A histidine sits on a helix at this site, with aromatic side chains and several arginines for neighbours. It belongs to the target, a PIN-family toxin component of a toxin-antitoxin system from Myxococcota. The binder is a nanobody, numbered sequentially along its chain. Nothing here is measured: the structures are computed, and the effect of each substitution is inferred from how favorably the modelled interface is rated.

Target sequence: MLVVLDTSVLVAAWRSRLGASFELIRLLRAGRFEIAVSVPLVVEYESALLRNMSPGQRPSHVTAFVDYLCRVAHKQDVFFLWRPVLNDPNDDMVVELAMASRASAIITHNLRDFVPAAGLGVRVLAPAQFLLHLQGR

Starting nanobody, the first lead: EVQLQESGGGLVQAGGSLRLSCAASGRTSDILIMGWFRQAPGKEREFVAEIIVSTGTAYYADSVKGRFTISRDNAKNTVYLQMNSLKPEDTAVYYCAATGLLGQTFDYWGQGTQVTVSS

This is the structural model for those sequences.
């Protein structure tokens, strides 16, 4: 199953080992699902994780994780919409990637930001909803 | 879970060299970064060096740049710290460390190995 992870999922996993987002990264490493990325999305991932570092973390820690994601992900070229669909251009690139890669879903903590994606036929799940799906629920 | 085992510590004269080894076992495929830390008596544990497993890119504390080299044997899941031009202030217990799943923190630690540099 191929999905697109919104940046909110990575930030949540980075900040807490106790949530569904962290568990999803563990299942990604176990080969239980696949992810798609684009160049703009990888740039946003790195930028967001750098902004969310705690004391004692270094930029090299972010680089190592982003490099891992790039190694395992399906790398998708995207067609950019010239008109915005969502309120945030960063969210538009997630929807564009999901459509171009034919991903089964977008996974995000920000379900409300992706409400318009339903009009484009793009399935949107919270991390906890996707985790239940992977567990056969 | 990851287990780390250090070796190679000992007593050395100032200006001498030592090479530390750290063997990783268990779920080693999850490790993104391995590194070395040290703790002198009465001081906080401090960063020494780290290496990104996938690229071999190394980072060093300013106090050891140009004297210490971190390297990795990918086939053996082993990290080395070559310590040259040793000074008495390098005297410490040296700990091998490895990151957890996302690389955000060092979650796994070895038992430590004593390095003593006599003047």

## Position 99

Which better describes the T99F candidate: a stronger predicted binder than the current lead, or a weaker one?

Prediction: A weaker one, so the lead stays. In CDR3, T99 has no steady contact, whereas F99 rests against target H61. Nearby, binder L101 trades target F22 and R26 for Y68, and binder L32 loses target R29. That rearrangement may cost more than the ring adds.

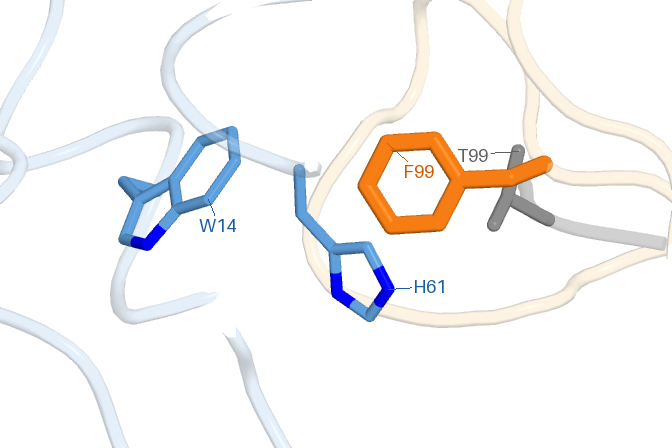
T99F near target W14 and H61, with the old side chain gray, the new one orange and target residues blue. Dashes in these pictures mark polar contacts in a single prediction; the text counts only contacts that most of the models share.

## Position 106

Up, down or flat: how does F106Y in CDR3 affect predicted binding?

Prediction: Up, and this candidate becomes the lead. Either ring lies against target H61, and the backbone of binder Q104 now also hydrogen bonds to that histidine. The added hydroxyl has no evident partner, so it may help indirectly by settling the loop.

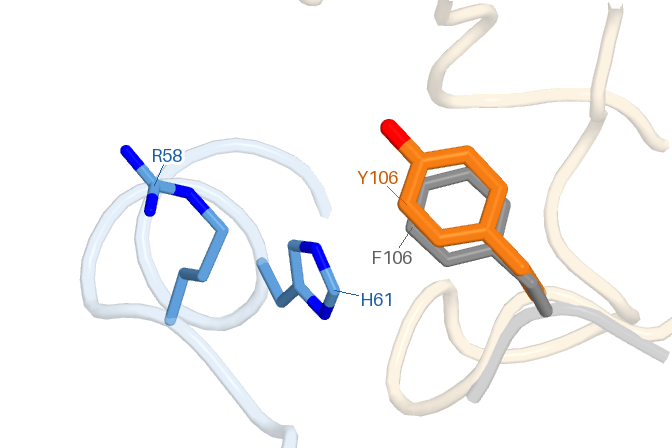
F106Y beside target R58 and H61.

## Positions 33 and 103

Is it true that I33L with G103E would leave predicted binding unaffected?

Prediction: Yes, essentially unaffected, and neither is kept. In CDR1, residue 33 holds on to target H61 but exchanges A64 for S60. In CDR3, the backbone hydrogen bond of residue 103 moves from target H61 to R17. Binder L101 gains target F65 and Y68 while binder L32 loses R29 and F65, so gains and losses may cancel.

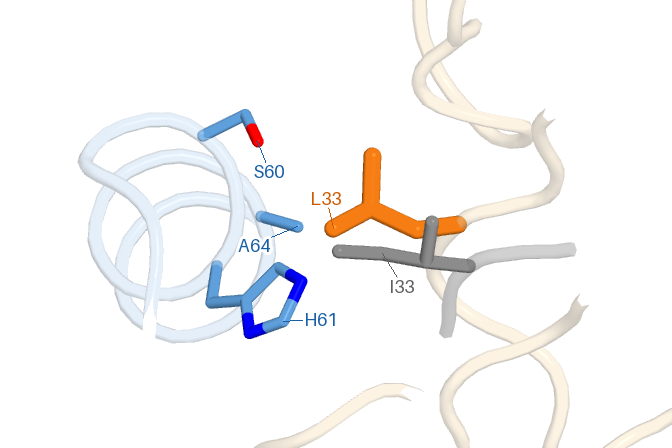
I33L with target S60, H61 and A64.

## Positions 32 and 50

Could L32E with E50V give the binder a tighter hold on the target?

Prediction: No, a far looser one, and the lead stands. The candidate cannot be placed reliably. In the lead, CDR1's L32 nestles among target R29, A64, F65 and Y68, while CDR2's E50 forms a salt bridge with target R58 and hydrogen bonds to S60 and H61. Putting charge into a largely oily patch could hurt, as could removing those polar bonds.

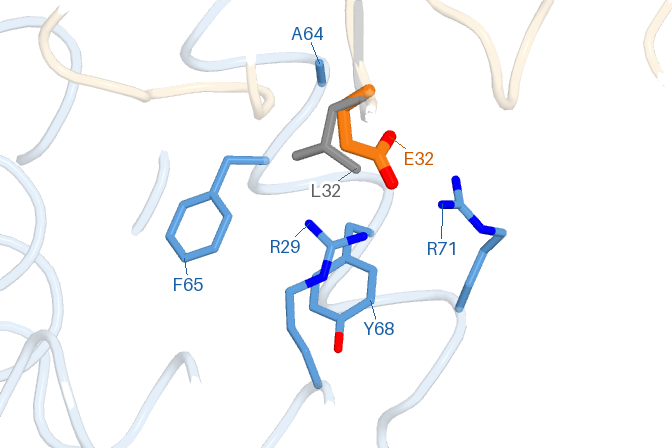
L32E laid onto the earlier pose, near target R29, A64, F65 and Y68.

## Positions 101 and 104

Is L101I with Q104L a neutral change for predicted binding?

Prediction: No, it is detrimental, and both are dropped. In CDR3, I101 keeps a backbone hydrogen bond to target R29 but gives up leucine's packing against F22, I25, R26 and R29. L104 still meets target W14 but loses a backbone bond to Q57. The lost packing at 101 is a plausible cause, though the pair cannot separate the effects.

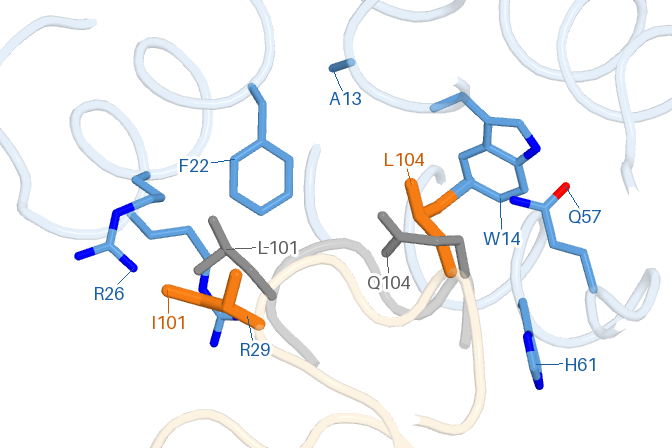
Q104L and L101I among target W14, F22, R26, R29 and Q57.

## Positions 99 and 103

Would T99F with G103E make the candidate bind any differently from the current lead?

Prediction: Yes, more strongly, and both enter the lead. F99 leans on target H61, and the backbone of residue 103 switches its hydrogen bond from H61 to target R17. Binder S54 also gains a hydrogen bond to target D67. Neither substitution brought a gain in its earlier setting, so the benefit may depend on their pairing or on binder Y106.

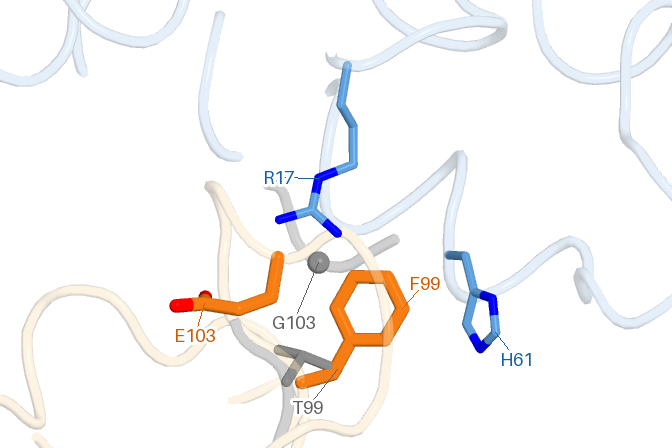
G103E and T99F near target R17 and H61, with the old binder laid onto the new pose.

## Positions 30 and 101

Is the candidate with D30H and L101I a stronger predicted binder than the current lead, or a weaker one?

Prediction: A much weaker one, with no dependable placement, so it is set aside. In the lead, CDR1's D30 forms a salt bridge with target R29, and binder L101 fits against target R29, F65 and Y68. Histidine lacks the negative charge and isoleucine branches closer to the backbone; either could upset this corner.

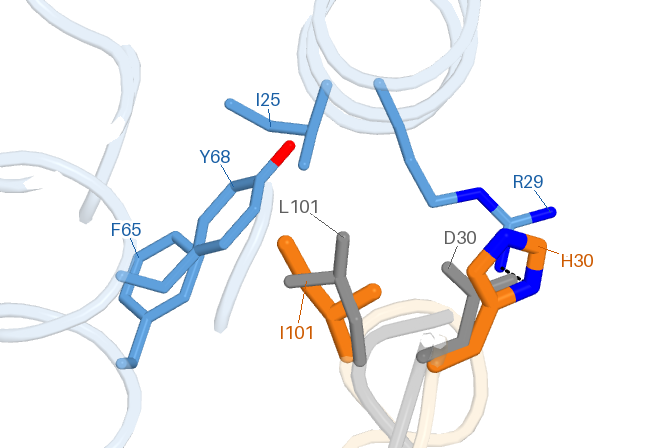
L101I and D30H around target R29, F65 and Y68.

## Positions 32 and 99

Do L32F and F99Y together send predicted binding up, down or nowhere?

Prediction: Sharply down, and the lead is unchanged. No convincing complex emerges. In the lead, binder L32 sits against target A64 and Y68, and binder F99 against target H61. Both replacements are bulkier, so crowding is possible, but neither can be singled out.

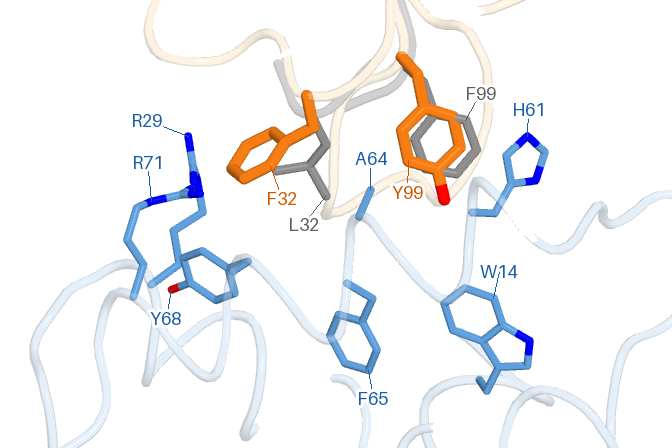
L32F and F99Y with target H61, A64 and Y68.

## Position 102

Is it true that L102T would leave predicted binding as it is?

Prediction: No, binding would drop steeply, so leucine stays. This CDR3 residue lies against target F22 and R26, which the shorter, more polar threonine only grazes. Binder L101 also loses target Y68, and binder Q104 loses W14. The loop appears to need leucine's nonpolar reach.

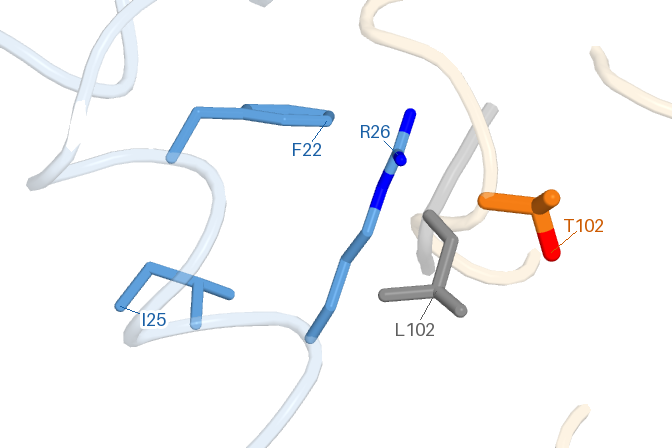
L102T beside target F22, I25 and R26.

## Position 101

Could L101V tighten the binder's predicted hold?

Prediction: No, it loosens it greatly and is not kept. Valine retains target Y68 but loses R29 and F65. Valine and isoleucine both branch next to the backbone, and every candidate carrying either here has fared worse, suggesting that leucine's shape matters beyond its oiliness.

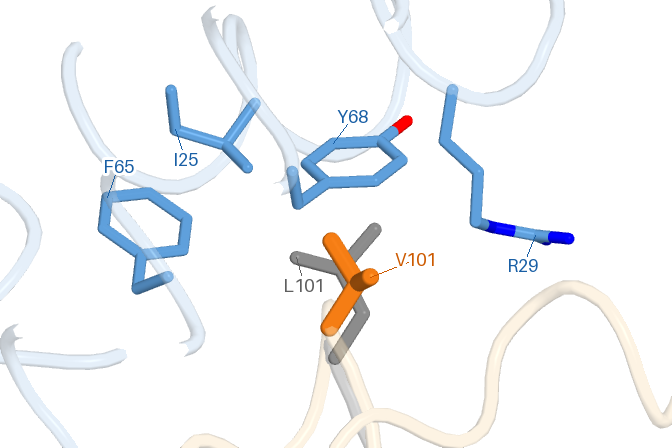
L101V near target R29, F65 and Y68.

## Position 32

Is L32M neutral as far as predicted binding goes?

Prediction: No, it is highly detrimental, and the lead keeps L32. Methionine still touches target A64 but exchanges Y68 for F65. So modest a shift does not readily explain so large a fall, although a flexible, unbranched chain may fill the space less snugly.

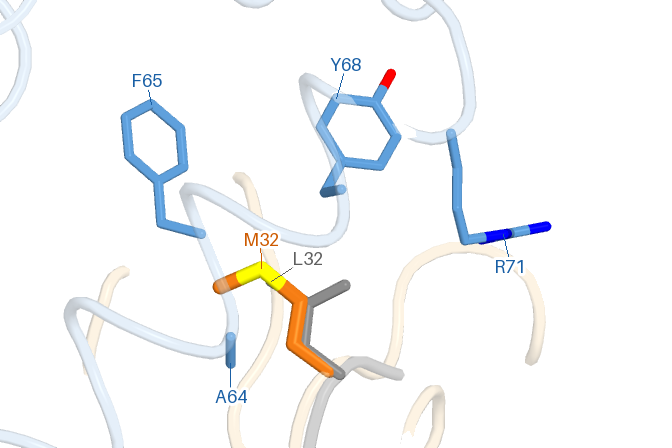
L32M with target A64, F65 and Y68.

## Position 104

Would Q104L alone change how the current lead binds?

Prediction: Yes, it would bind more strongly, and L104 is carried forward. Glutamine lies against target W14 and F22; leucine lies against F22 and F65, aromatic surroundings that plausibly suit a nonpolar chain. Binder E50 also gains a hydrogen bond to target H61. The earlier loss with Q104L may therefore reflect L101I, though the lead has changed since.

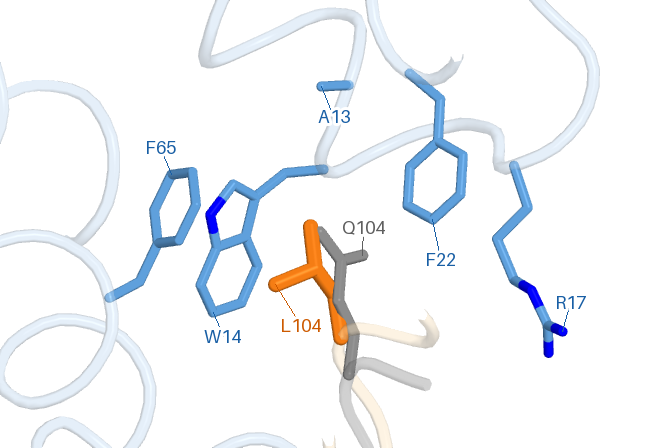
Q104L among target W14, F22 and F65.

## Positions 32 and 59

Which describes the candidate with L32F and Y59L: a stronger predicted binder, or a weaker one?

Prediction: A far weaker one, and it is discarded. The nanobody docks differently. Residue 32 leaves target A64 and Y68 for R17 and F22, while CDR2's residue 59 leaves target S60 for R26, L27 and A30. These new contacts probably reflect the loss of the original fit, which either substitution could cause.

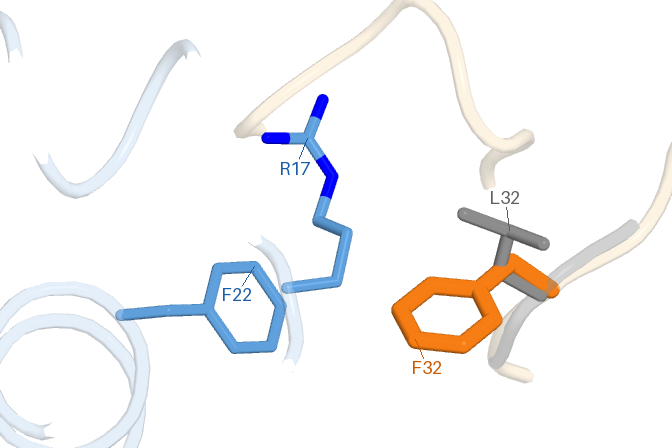
L32F near target R17 and F22, with the old binder laid onto the new pose.

## Positions 33 and 107

Up, down or flat: what do I33L and D107A do to predicted binding?

Prediction: Up, and both join the lead. Binder L33 adds target S60 to the contacts isoleucine makes with H61 and A64. In CDR3, A107 gives up aspartate's salt bridge with target R17 and finds no steady partner. That bridge seems dispensable, and broader packing at 33 may help, but the credit cannot be divided.

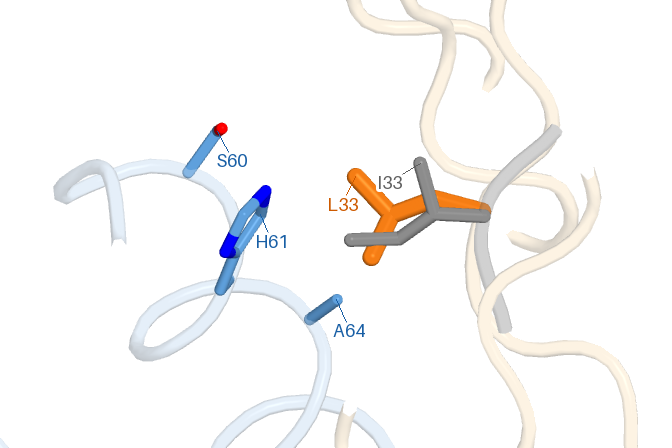
I33L against target S60, H61 and A64.

## Position 54

Is it true that S54T in CDR2 would leave predicted binding unaffected?

Prediction: Yes, essentially, so the lead keeps serine. Both side chains carry a hydroxyl, hydrogen bond to target D67 and touch R71. The extra methyl group apparently adds little.

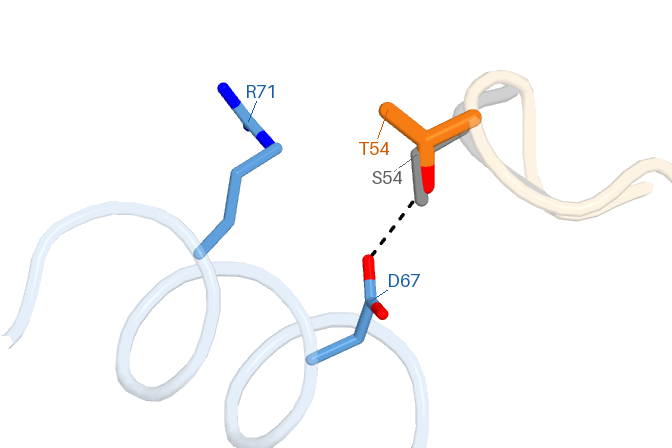
S54T beside target D67 and R71.

## Positions 33 and 104

Could L33F with L104Y give a tighter predicted hold?

Prediction: No, a much looser one, and the lead remains. The candidate finds no trustworthy docking position. In the lead, binder L33 fits against target S60, H61 and A64, and binder L104 against target W14, F22 and F65. A rigid ring may be too large for either space.

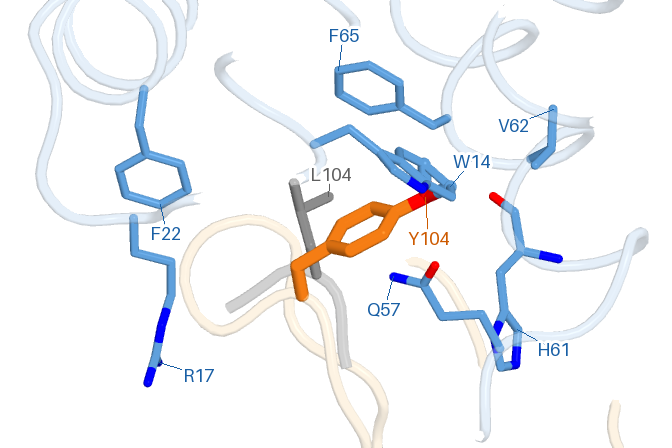
L104Y among target W14, F22, H61 and F65.

## Glycine at position 54

Is S54G a neutral change for predicted binding?

Prediction: Yes, neutral, and it is not adopted. Glycine loses the hydrogen bond to target D67 and scarcely reaches R71, while binder L32 picks up target F65. With serine, threonine and glycine faring alike, this side chain probably contributes little.

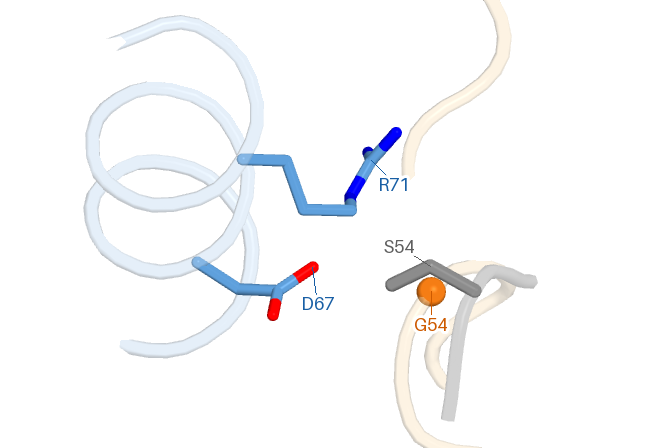
S54G near target D67 and R71.

## What the target wants

The best design carries I33L, T99F, G103E, Q104L, F106Y and D107A. It is predicted to bind far better than the start, with a confidently modelled interface.

Final sequence: EVQLQESGGGLVQAGGSLRLSCAASGRTSDILLMGWFRQAPGKEREFVAEIIVSTGTAYYADSVKGRFTISRDNAKNTVYLQMNSLKPEDTAVYYCAAFGLLELTYAYWGQGTQVTVSS

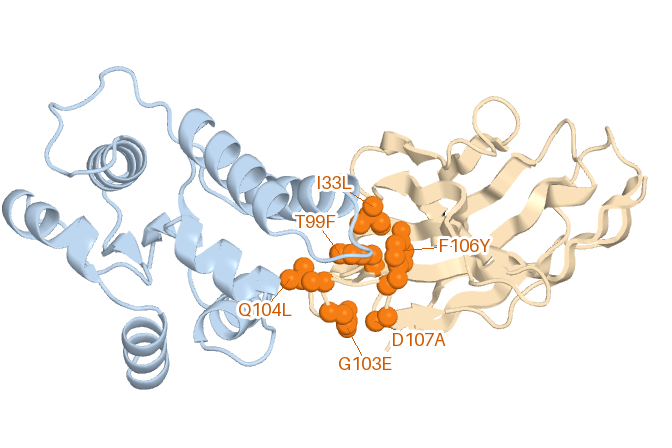
The final complex, target pale blue and binder pale orange, with side chains that differ from the start as orange spheres.

The predictions favor a cluster of binder leucines: L32 against target A64 and Y68, L101 against R29, F65 and Y68, L102 against R26, and L104 against W14, F22 and F65. Around target H61 they favor binder L33 and F99, each gained alongside another substitution. Binder Y106 helps when introduced, though it has no steady contact in the final model.

Charge pairs complete the modelled interface, binder D30 with target R29 and binder E50 with target R58. Both look worth keeping, although neither is tested alone. Binder position 54 tolerates small residues, and the salt bridge from 107 appears unnecessary.

Above all, the predictions argue against methionine at binder position 32, valine at 101 and threonine at 102. Paired substitutions also counsel caution with isoleucine at 101, charge at 32, and aromatic rings at 32, 33 or 104.